Client: The target is a DUF3293 domain-containing protein from an Opitutae bacterium.

Target sequence: MNREYFKTIFLIPKIPEFWPVEFAIITANNPMDVKLPDQENDLRNQKLFDKIRDKVFLNIVGSSPDRSHQEHSFALTCSIQEAIQIGEEFEQRAVFYVREGMLKLIECSSSKSQEMGSFEDRLLLG

Starting minibinder: MSEERKQRAREAAKGYLEQWAESERGDASPEEIIENAEILAELMPDEEFAEAFLEAVDELLAER

Here is the predicted structure of the unmutated complex.
Amino acid sequence: MNREYFKTIFLIPKIPEFWPVEFAIITANNPMDVKLPDQENDLRNQKLFDKIRDKVFLNIVGSSPDRSHQEHSFALTCSIQEAIQIGEEFEQRAVFYVREGMLKLIECSSSKSQEMGSFEDRLLLG
Amino acid sequence: MSEERKQRAREAAKGYLEQWAESERGDASPEEIIENAEILAELMPDEEFAEAFLEAVDELLAER
């Protein structure tokens, strides 16, 4: 998997003290890591919003450490299998998944996962 | 807002309260639970769902 995924931080305007026990972090931005114009990425994220409308989900931003590359994302309550299916539908190489505060990266095409440590250690105000 | 979505918001509120009860913070005060729910609701993209979620949290806590 691309090394840049392992550097991801998450930006949020207020940090909840208590999180759902399981959730995925998914974006529709930049399918297969091809950078698209902002307007096109917003349209793709609107389609993702409509797809997950019946679920519990929160706004969150996936970001490079220097904040120069940011992707509006959703933290949504779902299973690993559902997260992979959504990621594939929106042409994502990978999705993030959090269980009991532990973050992992899941490659959608293979379902292979890699541990990324504490989710909370990657949360920053932004 | 449809009755179906109101029911989903109530189910989310029940799940949220169950997670508190099952956690190491199971003795959290109603005030702590509500403050955290307000933060979650501010992060929810669907404003009507967020309002229904908070209302359900308040109602379920009052029933205890």

Consultant: The structures and effects I describe are a model's predictions, plausible but unverified by measurement.

Client: If Q7→R + R8→A + Q19→M were built, would it beat the starting design?

Consultant: Probably not; it is predicted to fall far short. All three lie in the binder's first helix, where position 7 makes no lasting contact. Alanine at 8 gives up the salt bridge to target D54. Methionine at 19 lies against target F18 through V21, but cannot make glutamine's hydrogen bond to the V21 backbone. The start remains the incumbent.

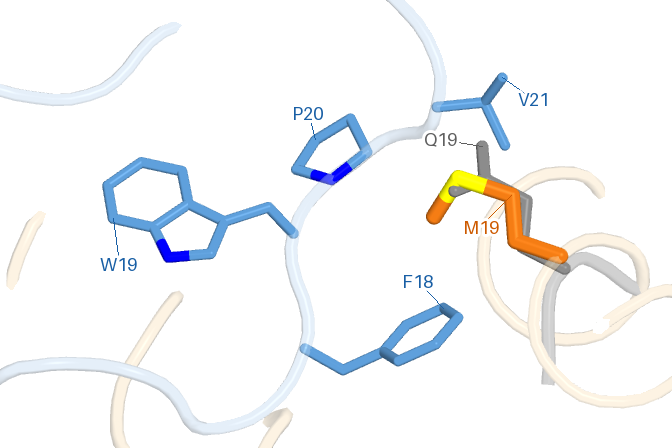
Q19→M beside target F18, W19, P20 and V21, with the old side chain gray, the new one orange and the target blue. Throughout, dashed lines are the polar contacts of just the one model drawn; the description keeps to bonds found in a majority of the models.

Client: Following Q19→I + N36→L + M44→V, how does the binder compare?

Consultant: It is predicted to bind much worse, with no reliable placement on the target. In the incumbent, Q19 and second-helix N36 hydrogen-bond to the target's backbone, which aliphatic side chains cannot do, and M44 rests on target L58. Without a trustworthy pose, the cause stays open.

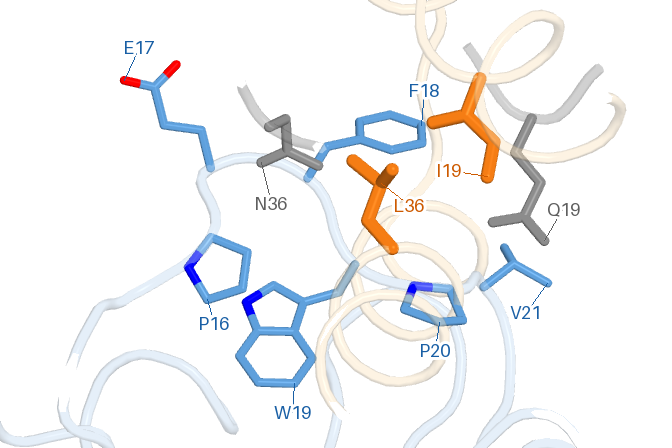
Q19→I and N36→L overlaid on the incumbent's pose, near target P16 through V21.

Client: Does R8→N + W20→K + L43→V improve binding, or is it a liability?

Consultant: The model makes it a large liability. N8 trades the salt bridge for a hydrogen bond to target D54's backbone, and K20 loses tryptophan's contact with target F18. V43 keeps its backbone bond to target N59 but no longer reaches P16. Thinner nonpolar coverage may explain the drop.

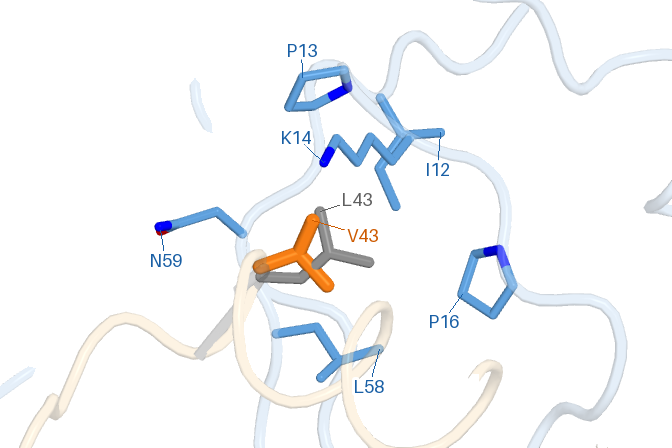
L43→V among target I12, P13, P16, L58 and N59.

Client: Does R5→V + R25→H + D46→A leave binding intact?

Consultant: Yes, it is predicted to be essentially untouched, so the incumbent stays. V5 drops a hydrogen bond to target R53's backbone, but also removes a positive charge near that arginine. H25 loses the salt bridge to target E17, and loop position 46 only grazes the target either way. Even binder R8's bridge to D54 goes, suggesting these charge pairs are dispensable.

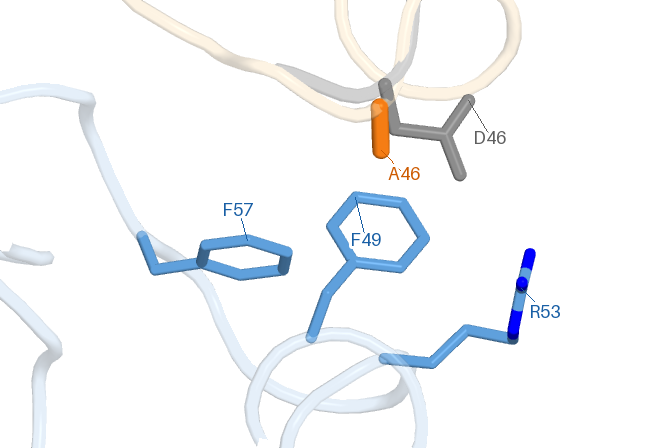
D46→A near target F49, R53 and F57.

Client: Would a Q19→Y + S23→D candidate outdo the incumbent?

Consultant: Most likely it would trail by a wide margin. Tyrosine keeps contact with target F18 but loses P20 and V21. In the following loop, D23 leaves the F18 ring that serine touches, perhaps because a carboxylate is a poor partner for it.

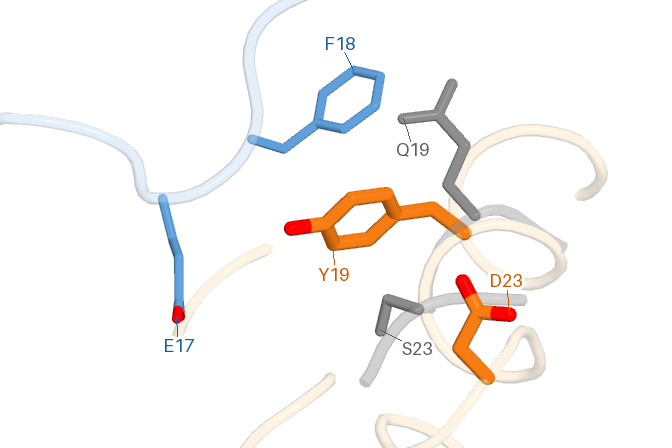
Q19→Y and S23→D near target E17 and F18, with the earlier binder overlaid on the new pose.

Client: Where does Q19→M + L40→M leave the binder?

Consultant: Behind the incumbent in predicted binding. Here M19 touches only target P20. In the second helix, L40 spans target P16 and L58, whereas methionine keeps just P16. Binder N36 also slips off F18, so the loss could come from either site.

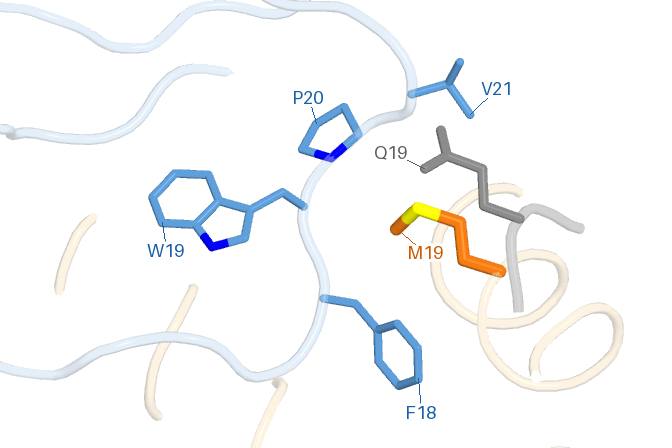
Q19→M beside target F18, W19, P20 and V21.

Client: Is E4→K + Q19→R a help or a hindrance?

Consultant: A hindrance, the model says. Position 4 has no stable contact in either form. R19 hydrogen-bonds to target W19's backbone and touches V21, but abandons F18 and P20. The new bond may not repay that lost packing.

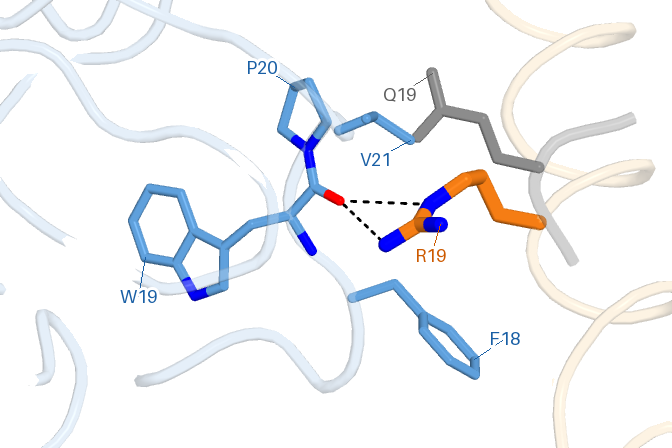
Q19→R beside target F18, W19, P20 and V21.

Client: Does binding survive R8→D + I39→M + L43→F?

Consultant: No, it is predicted to be badly impaired, and no credible pose emerges. Aspartate would put a negative charge near target D54, methionine replaces the isoleucine lying on K14 and P16, and phenylalanine may crowd leucine's site among I12, P13, P16 and L58. These are inferences from the incumbent alone.

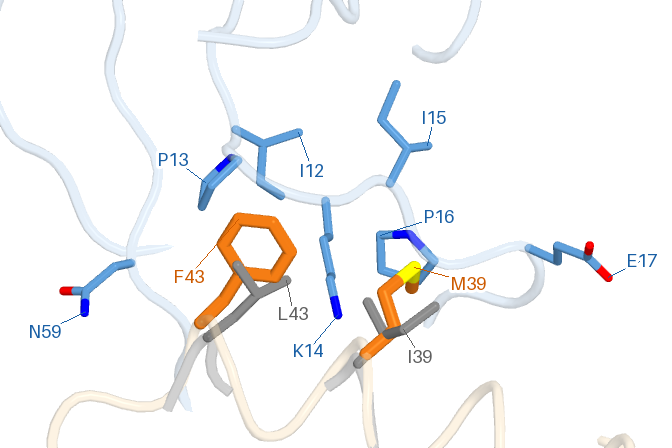
L43→F and I39→M overlaid on the incumbent's pose, near target I12 through E17 and N59.

Client: Assuming E42→W + L43→I were made, would it come out ahead?

Consultant: Probably not; it would fall short. I43 preserves leucine's partners, including the hydrogen bonds with target N59. W42 lies against target P13 and K14 but forfeits the salt bridge to that lysine. The missing charge is a plausible cause, though isoleucine's different branching could matter too.

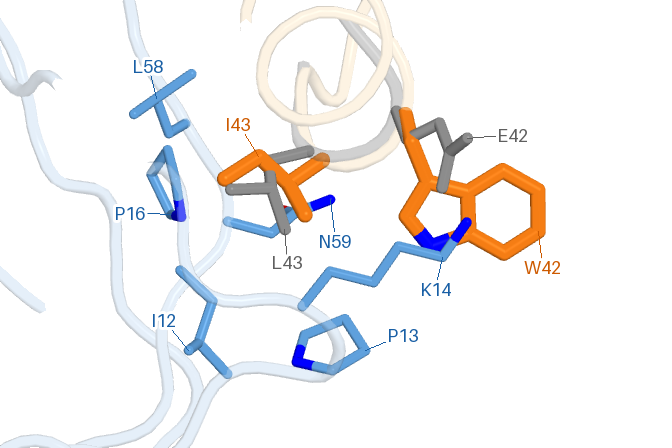
L43→I and E42→W near target I12, P13, K14, P16, L58 and N59.

Client: How does the binder compare after G26→A + N36→D?

Consultant: It is predicted to bind comparably, and the incumbent stays. Loop position 26 remains off the target. D36 keeps the hydrogen bond to target E17's backbone and rests on P16 and E17, while releasing F18. Aspartate resembles asparagine in shape and can still accept a backbone NH, which may explain the tolerance.

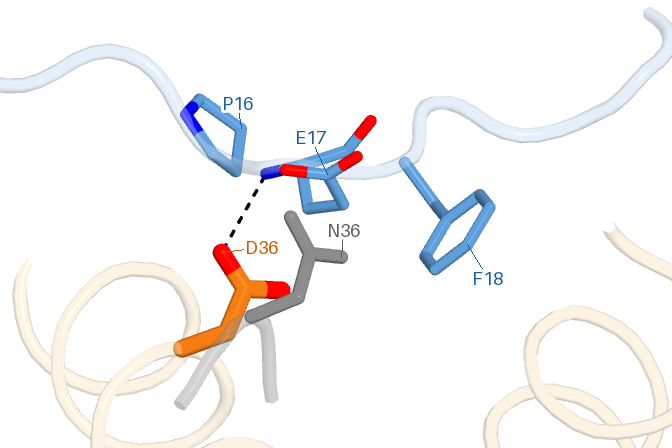
N36→D beside target P16, E17 and F18.

Client: Is N36→H + M44→L an asset or a liability?

Consultant: A heavy liability in the model, and the binder shifts position. H36 touches target F18 but loses the backbone hydrogen bonds. L44 moves from target L58 to V56 and F57, while binder Q19 and W20 both leave F18. Histidine may be too bulky to anchor that loop, though its effect is not isolated.

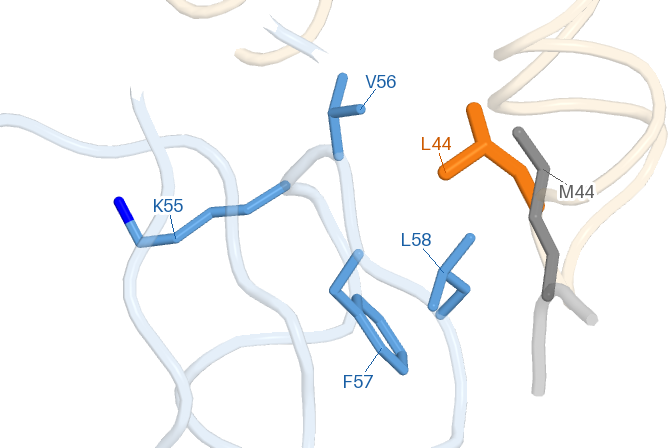
M44→L near target K55, V56, F57 and L58.

Client: Does R8→E + N36→S + P45→G preserve binding?

Consultant: No, a severe loss is expected. E8 only brushes the like-charged target D54, and S36 seems too short to bond to the target's loop. Binder P45 nestles against target F49, F57, L58, N59 and F74. Glycine gains a backbone bond to F57 but has no ring to fill that largely aromatic site.

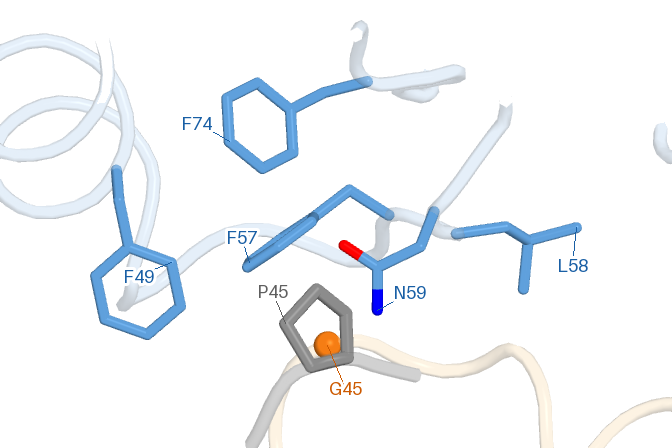
P45→G among target F49, F57, L58, N59 and F74.

Client: Would R5→K + L40→V beat the incumbent?

Consultant: It would most likely fall well short. K5 loses the hydrogen bond to target R53's backbone while keeping a like charge nearby. The shorter V40 touches target P16 but misses L58. Since an earlier candidate tolerates valine at 5, suspicion leans toward position 40.

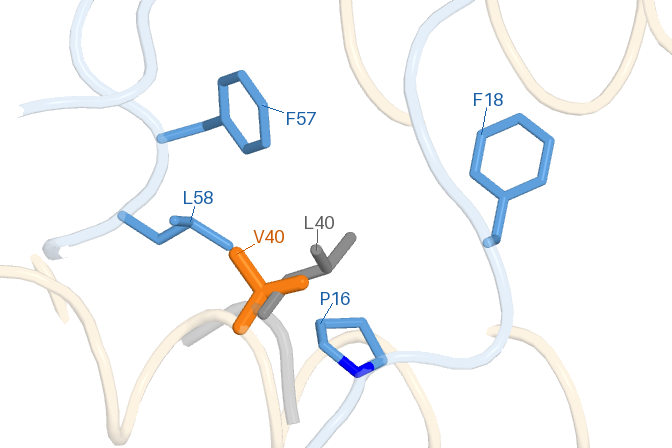
L40→V near target P16, F18, F57 and L58.

Client: How does the binder fare with L40→Q + E42→K?

Consultant: Its predicted binding is far weaker. Q40 loses target L58 and hydrogen-bonds to F18's backbone, while binder N36 loses its own bond there, perhaps through competition. K42 replaces the acidic partner of target K14 with a like charge, and that contact disappears.

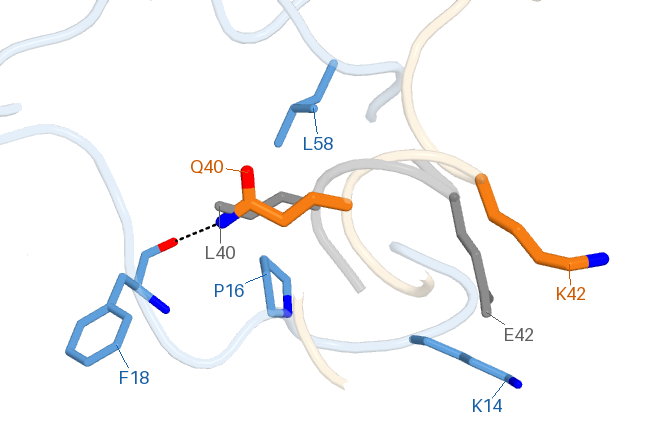
L40→Q and E42→K near target K14, P16, F18 and L58.

Client: Does E18→L + Q19→M + N36→D help binding or hurt it?

Consultant: It is predicted to help, and this candidate becomes the incumbent. L18 makes no lasting contact, M19 rests on target F18 without glutamine's hydrogen bond, and D36 bonds to E17's backbone despite their like charges. Binder W20 also gains E17. These contacts do not readily explain the gain, and the substitutions at 19 and 36 have each appeared before without one. Leucine might stabilize the helix, but that is conjecture.

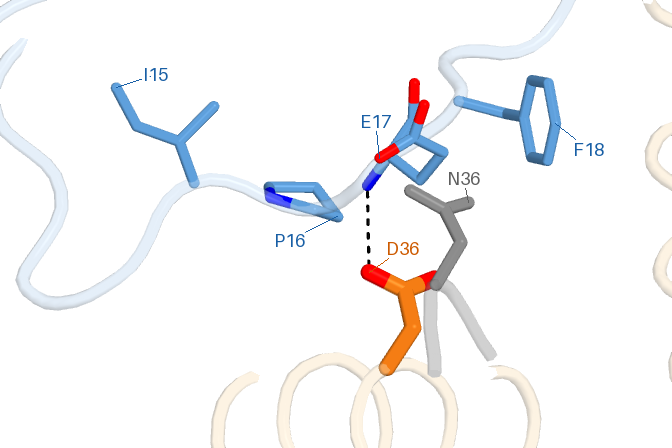
N36→D beside target I15, P16, E17 and F18.

Client: With that incumbent, does I39→L + F49→Y leave binding intact?

Consultant: No, the model predicts a steep decline and cannot place the binder dependably. I39 lies on target K14 and P16, and the binder's own F49, in its third helix, on target V56. Altered branching or an added hydroxyl could upset those fits or the binder's core, but I cannot tell which.

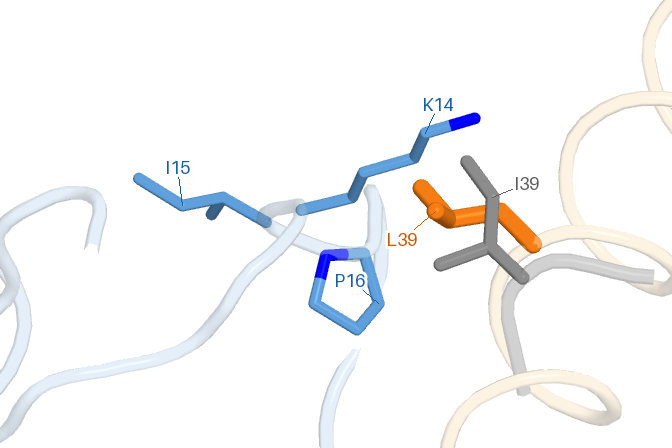
I39→L near target K14, I15 and P16.

Client: If G15→S + F49→I were built, would it surpass the incumbent?

Consultant: Most likely, yes, and it takes over as incumbent. Where glycine makes no stable contact, S15 touches target P20 and hydrogen-bonds to V21's backbone, the role Q19 plays in the starting design. The smaller I49 keeps target V56, while binder A12 gains V56 and Y16 gains F18, although L40 leaves L58. The first helix may be seating more closely, but neither substitution can take sole credit.

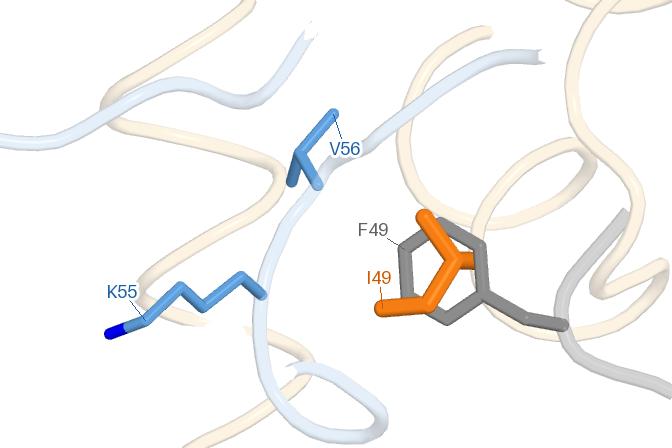
Binder F49→I beside target K55 and V56.

Client: Following E22→R + A52→G, how does the binder compare?

Consultant: It is predicted to bind about as well, so the incumbent stays. R22 turns a like-charge encounter with target E100 into a salt bridge, and position 52 stays clear of the target. The bridge may be worth little, or glycine may offset it by loosening the helix.

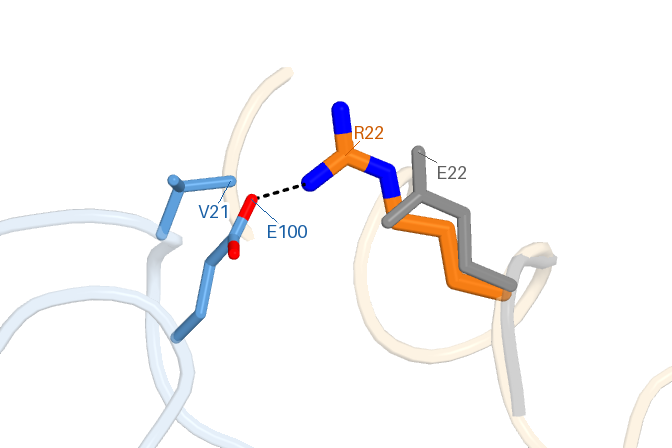
E22→R near target V21 and E100.

Client: Which design is best overall, and what does this target want?

Consultant: The best predicted binder carries G15→S + E18→L + Q19→M + N36→D + F49→I, and its modelled interface is confident.

Final sequence: MSEERKQRAREAAKSYLLMWAESERGDASPEEIIEDAEILAELMPDEEIAEAFLEAVDELLAER

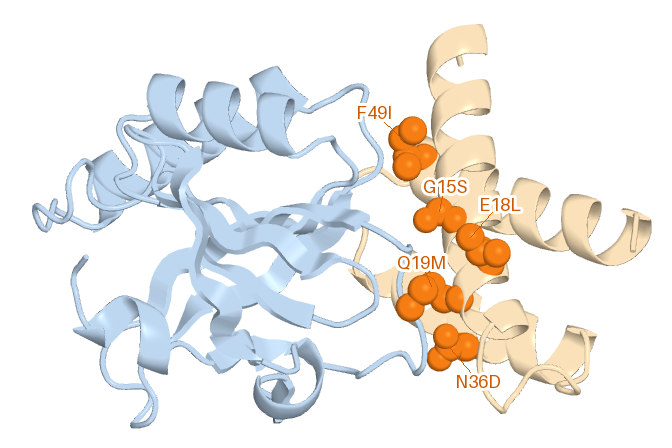
The final complex, with the target pale blue, the binder pale orange and the side chains that differ from the start as orange spheres.

The predictions favor nonpolar cover for the target's P16 to V21 loop: binder Y16, M19 and W20 around F18, L18 against V21, and I39 and L40 on P16. They also favor small polar side chains that bond to this loop's backbone, with serine at 15 and aspartate or asparagine at 36.

Alongside, they favor L43 against target I12, P13 and L58, with its backbone bonded to N59, and P45 against target F49 and F57. Binder A12, M44 and I49 cover target V56. Among charge pairs, binder E42 with target K14 looks most worth keeping, while those at 8, 22 and 25 appear negotiable.

The predictions discourage replacing I39, L40, L43 or P45, placing leucine, histidine or serine at 36, and placing isoleucine, tyrosine or arginine at 19. Every candidate combines substitutions, so these preferences for single positions remain inferences.